# Side-chain replacements in a nanobody directed at a DUF503 domain-containing protein

The target was a DUF503 domain-containing protein from a Bacillota bacterium.

Target sequence: MVVALMTLDLRLEAHSLKEKRMVVKSVLSRMHQRHNLSVYEASCHDVHNRACLAAAWVGPDPDSARRVLESVISLAEQAGAELLAQGLEFF

Starting nanobody (the binder), numbered sequentially: QVQLQESGGGLVQPGGSLRLSCAASGDDFDLYIMGWYRQAPGHQRELVAVKDSEGTALYTESVKGRFTISRDNARKMVYLQMNSLKPEDTAVYYCNAILDDDDDVNLPGPEYWGQGTQVTVSS

In silico complex, binder last:
Amino acid sequence: MVVALMTLDLRLEAHSLKEKRMVVKSVLSRMHQRHNLSVYEASCHDVHNRACLAAAWVGPDPDSARRVLESVISLAEQAGAELLAQGLEFF
Amino acid sequence: QVQLQESGGGLVQPGGSLRLSCAASGDDFDLYIMGWYRQAPGHQRELVAVKDSEGTALYTESVKGRFTISRDNARKMVYLQMNSLKPEDTAVYYCNAILDDDDDVNLPGPEYWGQGTQVTVSS
């Protein structure tokens, strides 16, 4: 059993905070529903072309956590975001 | 809770047009971000367009200038006008609704999907 903290630093094509809110809400909601992640936008709140997301996950092993991380990166990219950085920590 | 039902898909020649419709049922339609996604065979579902209740819209780059998302909040309807259709637009198109409550701007909201409607663009 592992507990993982996943972090994504994303660049967005949004040109306003209003556009950003739609993209970020979509990504967070899909991550939550697809993988049962506890997820939120942790920082970068006033930057329209960036989103800094954090997700907590509990599961059987680190390899499973990496597959979830790959999936959440794909969900962000499907919404038009570009991955700038990622993090994965185990507890 | 929201239920979504798409209609308007079909077969069309390249360069043609279609208008997709999505009927929503349930309360608080004006609190939802409404959207269209599509999934081609062998591909992941991808964003096409989203629109909030205040009129802000965002499109994926490949459909900009060709597709227009619109919504009628009073009738709880969402539309996708698709012009200048290409074979690459062939997919199942899904209506999507995400609750965007002002209390939780940095958190996920409930997400709902329709059953999908097929759009086929071929000669």
């Amino acid at each position: 059993m592992v507990v993982a903290l996943m972090t994504l630093d994303l660049r967005l094509e949004a040109h306003s905070l209003k556009e950003k809110r739609m993209v970020v809400k979509s990504v967070l909601s899909r991550m939550h529903q697809r993988h049962n992640l506890s997820v939120y936008e942790a920082s970068c709140h006033d930057v329209h072309n960036r989103a800094c997301l954090a997700a907590a996950w509990v599961g059987p092993d680190p390899d499973s956590a990496r597959r979830v991380l790959e999936s959440v990166i794909s969900l962000a990219e499907q919404a038009g975001a570009e991955l700038l950085a990622q993090g994965l920590e185990f507890f | 809770q929201v239920q979504l039902q798409e209609s308007g898909g079909g077969l069309v020649q390249p360069g043609g047009s279609l208008r997709l419709s999505c009927a929503a049922s349930g309360d608080d339609f004006d609190l939802y971000i409404m959207g269209w996604y599509r999934q081609a065979p062998g591909h992941q579902r991808e964003l096409v367009a989203v629109k909030d209740s205040e009129g802000t819209a965002l499109y994926t780059e490949s459909v900009k200038g060709r597709f227009t998302i619109s919504r009628d909040n009073a009738r709880k309807m969402v539309y996708l006008q698709m012009n200048s259709l290409k074979p690459e637009d062939t997919a199942v198109y899904y209506c999507n609704a995400i609750l965007d409550d002002d209390d939780d701007v940095n958190l996920p909201g409930p997400e709902y999907w329709g059953q999908g409607t097929q759009v086929t663009v071929s000669s």

All structures and binding outcomes described here were predicted, and none came from measurement.

1. L31I + D52N + A57T + G109D ranked lower than the starting nanobody, which remained the working design. The mutant could not be placed reliably on the target. Before replacement, CDR2 residue D52 formed a salt bridge with target K18, and CDR3 residue G109 made a backbone hydrogen bond to target S29. Binder A57 only grazed the target, and L31 made no lasting contact. Removing a charge or crowding the glycine site could each have mattered, but the effects could not be separated.

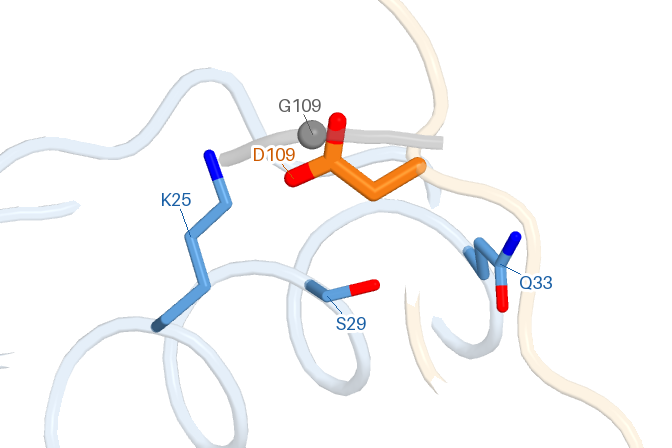
Binder replacement G109→D with target K25, S29 and Q33; in the close-ups, the old side chain is gray, the new one orange and target residues blue. Each close-up shows one of several predicted models, with close polar atoms joined by dashes; only those that persist from model to model count as bonds in the text.

2. D52→Y was expected to reduce affinity greatly and was discarded. The CDR2 aspartate had paired with target K18 while resting against target M22, and with tyrosine no dependable binding mode emerged. A large, neutral ring probably suited this site less well than a short acid beside a lysine.

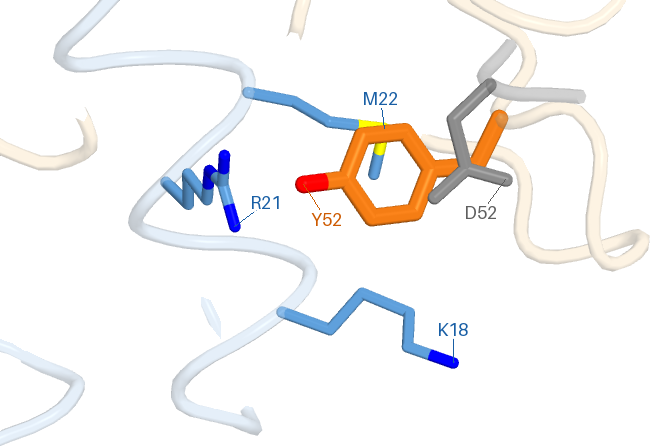
Binder replacement D52→Y with target K18, R21 and M22.

3. L58→A left the ranking essentially unchanged and was not retained. This CDR2 leucine had only brushed target E19, M22 and V23, whereas alanine sat against E19. The larger hydrophobic side chain apparently contributed little at this edge of the interface.

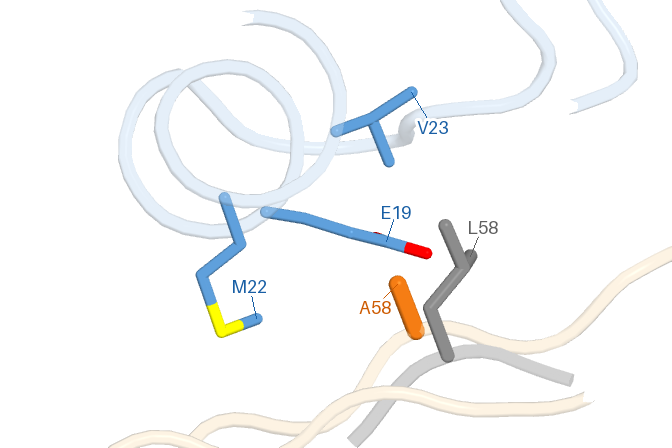
Binder replacement L58→A with target E19, M22 and V23.

4. With I33→L, predicted affinity stayed about the same, and the working design kept isoleucine. In CDR1, I33 lay against target M22 and K25, while leucine touched only M22. The two side chains match in size and hydrophobicity, and preserving the methionine contact seemed to suffice.

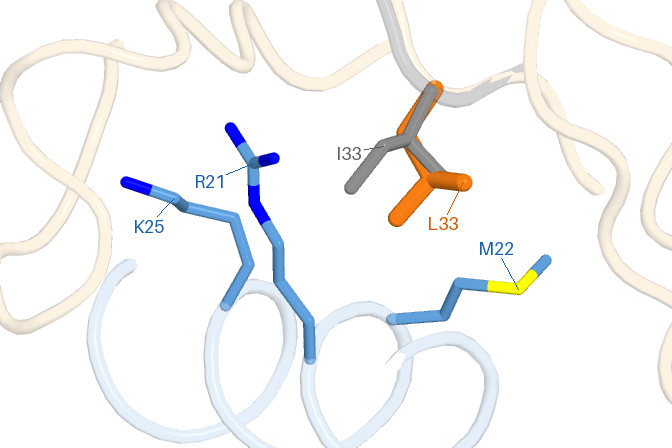
Binder replacement I33→L with target R21, M22 and K25.

5. A57→E ranked level with the working design and was not adopted. Both alanine and glutamate at this CDR2 position made only glancing contact with target E19 and M22. The salt bridge between binder D52 and target K18 disappeared in the model without an evident penalty, suggesting that this pairing was not essential in itself.

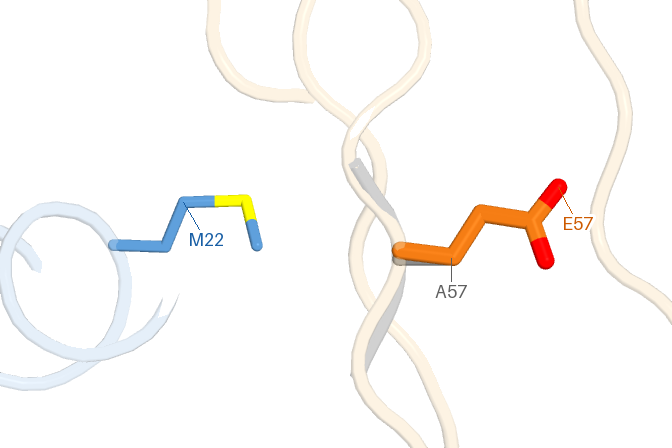
Binder replacement A57→E with target M22.

6. D52→T was expected to reduce affinity, so aspartate was kept. Threonine preserved the CDR2 contact with target M22 but could not form the salt bridge to target K18, and binder I33 also lost touch with M22. Since mutant 5 had tolerated loss of the bridge, the cost may have come from removing the negative charge altogether or from a poorer fit around the methionine.

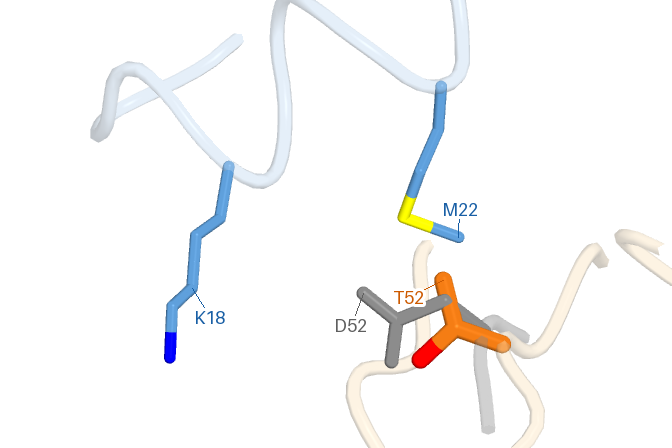
Binder replacement D52→T with target K18 and M22.

7. The I98→Q mutant ranked lower and was set aside. In CDR3, isoleucine had pressed against K25 and S26 on a target helix, whereas the glutamine mutant had no well-defined position on the target. A branched hydrophobic group can cover the aliphatic stem of a lysine, and a flexible polar amide was probably a poor substitute.

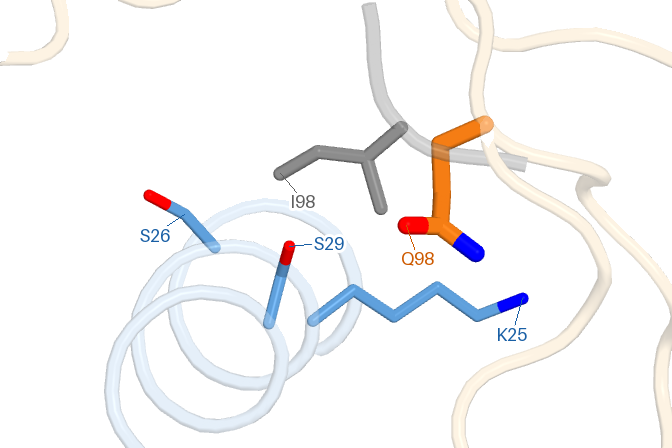
Binder replacement I98→Q with target K25, S26 and S29.

8. E111→V was expected to enhance affinity, and the mutant became the working design. The CDR3 glutamate had contacted only target Q33. Valine kept that contact, including its backbone hydrogen bond, and also nestled against target S29 and R30, suggesting that a compact nonpolar group fitted this helical surface better. Elsewhere, binder N106 gained a hydrogen bond to target H45 and side-by-side contact with target E41, while binder I98 and D104 lost their interactions with target K25.

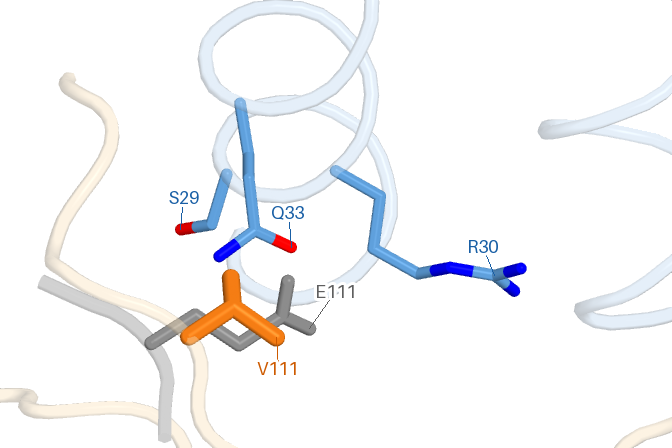
Binder replacement E111→V with target S29, R30 and Q33.

9. L58Q + I98G + P108S + G109F ranked far lower and was not carried forward. No trustworthy complex was obtained. Beforehand, binder L58 had touched target E19. In CDR3, I98 had met target S26, P108 had lain among target L28, S29, H32 and V39, and G109 had hydrogen-bonded through its backbone to S29. Stripping nonpolar surface while adding a ring at the glycine plausibly disrupted the loop, although no single replacement could be blamed.

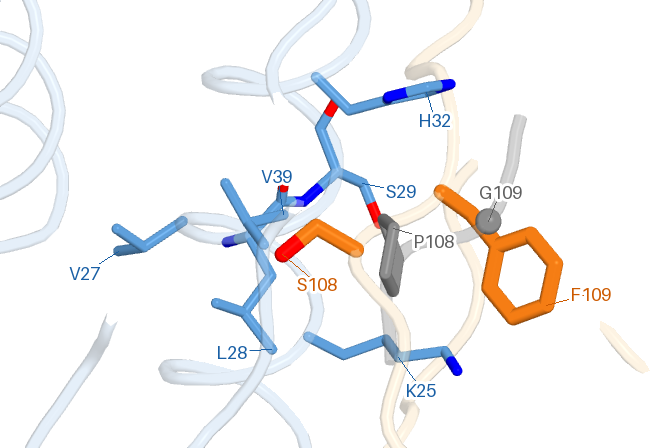
Binder replacements P108→S + G109→F, laid onto the earlier design's pose, with target K25, L28, S29, H32 and V39.

10. For V111→Y, a reduction in affinity was predicted, and valine stayed. Tyrosine kept the contacts with target S29 and R30 and the backbone hydrogen bond to target Q33, but no longer fitted snugly against Q33. Binder I98 and D104 regained target K25 and D100 rested on target R21, while binder N106 lost its bond to target H45. Together with mutant 8, this suggested a preference for a small nonpolar side chain here.

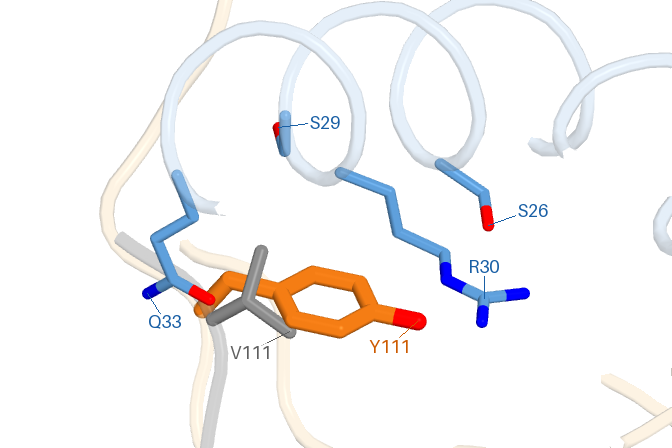
Binder replacement V111→Y with target S26, S29, R30 and Q33.

11. I98K + L99A + L107E + G109R was expected to reduce affinity sharply and was rejected. The model gave no credible arrangement of the two proteins. All these positions lay in CDR3, where I98 had contacted target S26, L99 had skimmed target K25, and L107 and G109 had made backbone hydrogen bonds to target K25 and S29. Lysine and arginine may have been repelled by a helix bearing R21, K25 and R30, but their effects were not isolated.

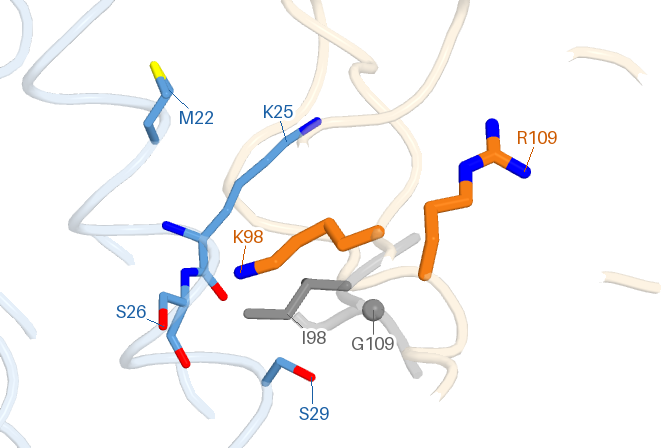
Binder replacements I98→K + G109→R with target M22, K25, S26 and S29.

12. L99→D ranked far higher and became the working design. Like leucine, the aspartate made only marginal contact with target K25, so direct contact did not explain the gain. Further along CDR3, D102 and D104 acquired backbone hydrogen bonds to target R21 and K25, respectively, and V105 reached target V24. Binder Q44 lost a hydrogen bond to target Q78, and binder N106 lost its backbone pairing and close fit with target E41. The added negative charge may have complemented the basic helix or favored a better loop conformation.

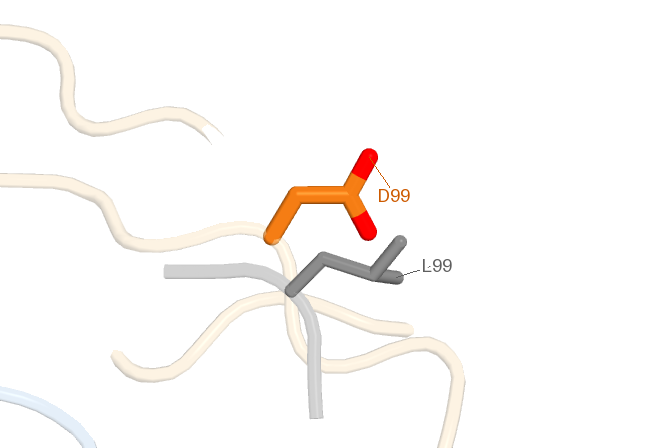
Binder replacement L99→D, with no target residue near enough to be drawn.

13. P108→Y was expected to reduce affinity, and proline was retained. The CDR3 proline had contacted target S29, H32 and V39, and tyrosine added target K25 and L28. Binder D102 also gained a backbone hydrogen bond to K25. However, neighboring G109 lost its backbone bond to S29, and binder T56 and D100 lost contact with target E19 and K25, respectively. The compact, rigid proline probably held the loop in a shape worth more than the extra surface.

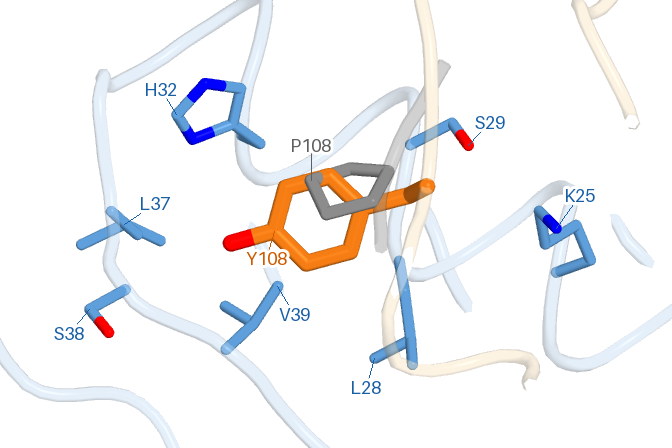
Binder replacement P108→Y with target K25, L28, S29, H32 and V39.

14. A57V + N106P + P108G + V111A ranked far below the working design and was dropped. Its placement on the target was unresolved. Binder A57 had been peripheral, but N106 had lain against target Y40 and hydrogen-bonded to the backbone of target E41. Binder P108 and V111 had together covered target S29, R30, H32, Q33 and V39. Lost hydrogen bonding, altered loop stiffness and smaller side chains could all have contributed.

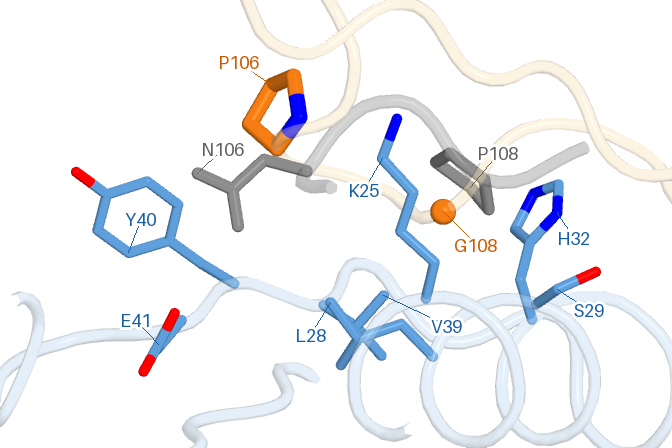
Binder replacements N106→P + P108→G with target K25, L28, S29, H32, V39, Y40 and E41.

15. D28I + L31N + L107V + P110D was expected to enhance affinity, and the whole set entered the working design. CDR1 positions 28 and 31 had no persistent target contact before or after. In CDR3, valine preserved the backbone hydrogen bond from position 107 to target K25, and D110, like proline, only grazed target Q33. The backbone bond of binder D102 moved from target R21 to K25, binder D100 fitted less closely against K25, and binder P108 left target V39. These shifts did not account for the improvement, which could not be assigned to any one replacement.

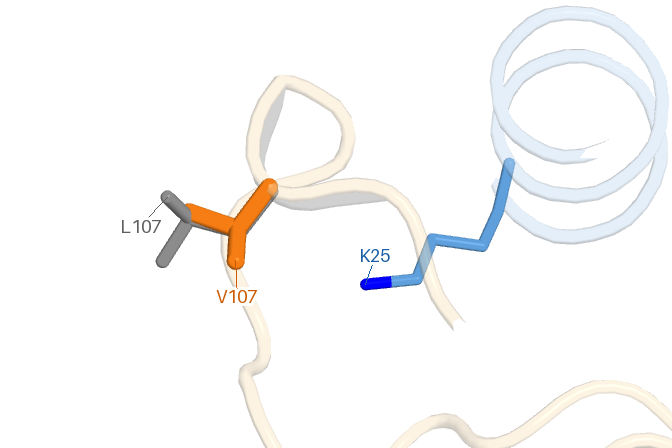
Binder replacement L107→V with target K25.

16. D52→M ranked lower and was not kept. By this stage the CDR2 aspartate contacted target M22 without bridging to target K18, and methionine also touched M22. Neighboring T56, however, lost both K18 and M22, while CDR3 contacts shifted around target R21 and K25. As with tyrosine and threonine, a neutral residue fared worse, suggesting that a short acid suited the site even without a direct salt bridge.

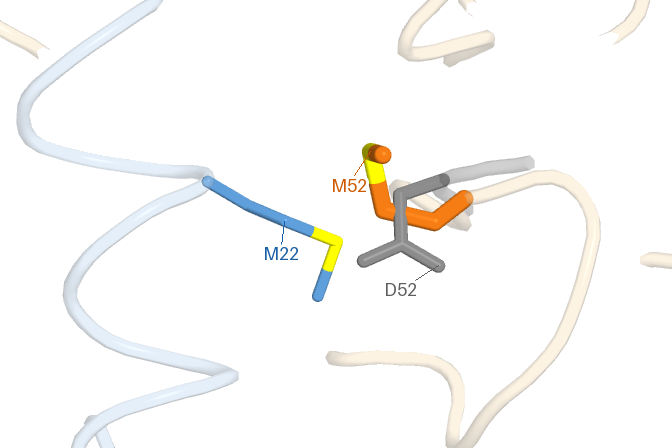
Binder replacement D52→M with target M22.

17. D99→E made no appreciable difference to predicted affinity, and aspartate was retained. Either acid made only slight contact with target K25. In CDR3, the backbone bond of D102 moved from K25 back to target R21, D103 lost its salt bridge to R21, and D104 lost its backbone bond to K25. The similar ranking suggested that charge at position 99 mattered more than side-chain length or these particular bonds.

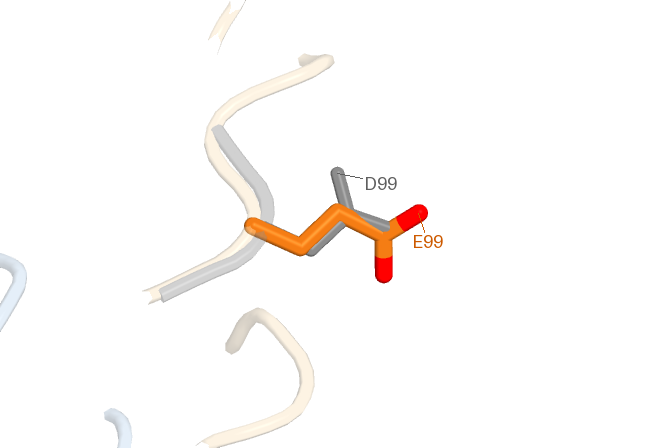
Binder replacement D99→E, with no target residue near enough to be drawn.

The best design overall was mutant 15, which carried D28I + L31N + L99D + L107V + P110D + E111V. It ranked far higher than the starting nanobody, and its interface was predicted with confidence.

Final sequence: QVQLQESGGGLVQPGGSLRLSCAASGDIFDNYIMGWYRQAPGHQRELVAVKDSEGTALYTESVKGRFTISRDNARKMVYLQMNSLKPEDTAVYYCNAIDDDDDDVNVPGDVYWGQGTQVTVSS

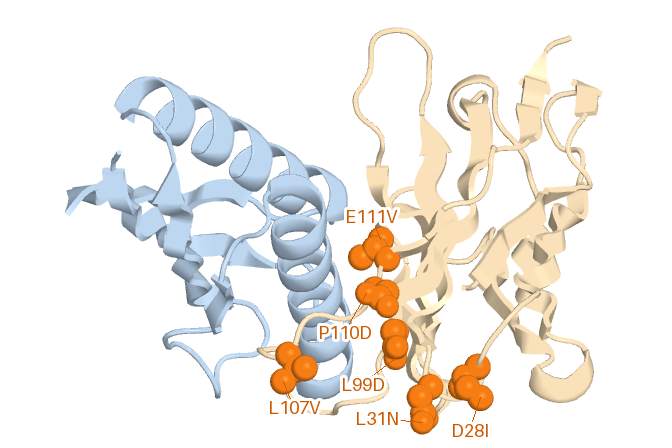
The whole final complex, with the target pale blue, the binder pale orange and side chains that differ from the start shown as orange spheres.

The predictions favored a binder that laid an acidic CDR3 along the target surface from R21 to Q33. Binder D100 formed salt bridges with target R21 and K25, and D103 with R21, while either acid served at nearby position 99. Backbone hydrogen bonds tied the loop to target K25, S29 and Q33, and binder N106 reached the strand at target Y40 and E41. Compact nonpolar side chains were preferred on the helix: I98 against target S26, P108 against target S29 and H32, and V111 against target S29, R30 and Q33.

Target M22 was enclosed by binder I33, V50, D52 and T56. Here the predictions favored aspartate at position 52 and accepted leucine at 33, with some latitude at 57 and 58. Framework Q44 and L47 added contacts around target S74, Q78 and A79, but were never varied.

The changes to avoid, on these predictions, were neutral residues at binder position 52, glutamine at 98, and tyrosine at 108 or 111. Every mutant that replaced G109, including the one that brought positive charges into CDR3, also ranked lower, although each carried other replacements as well.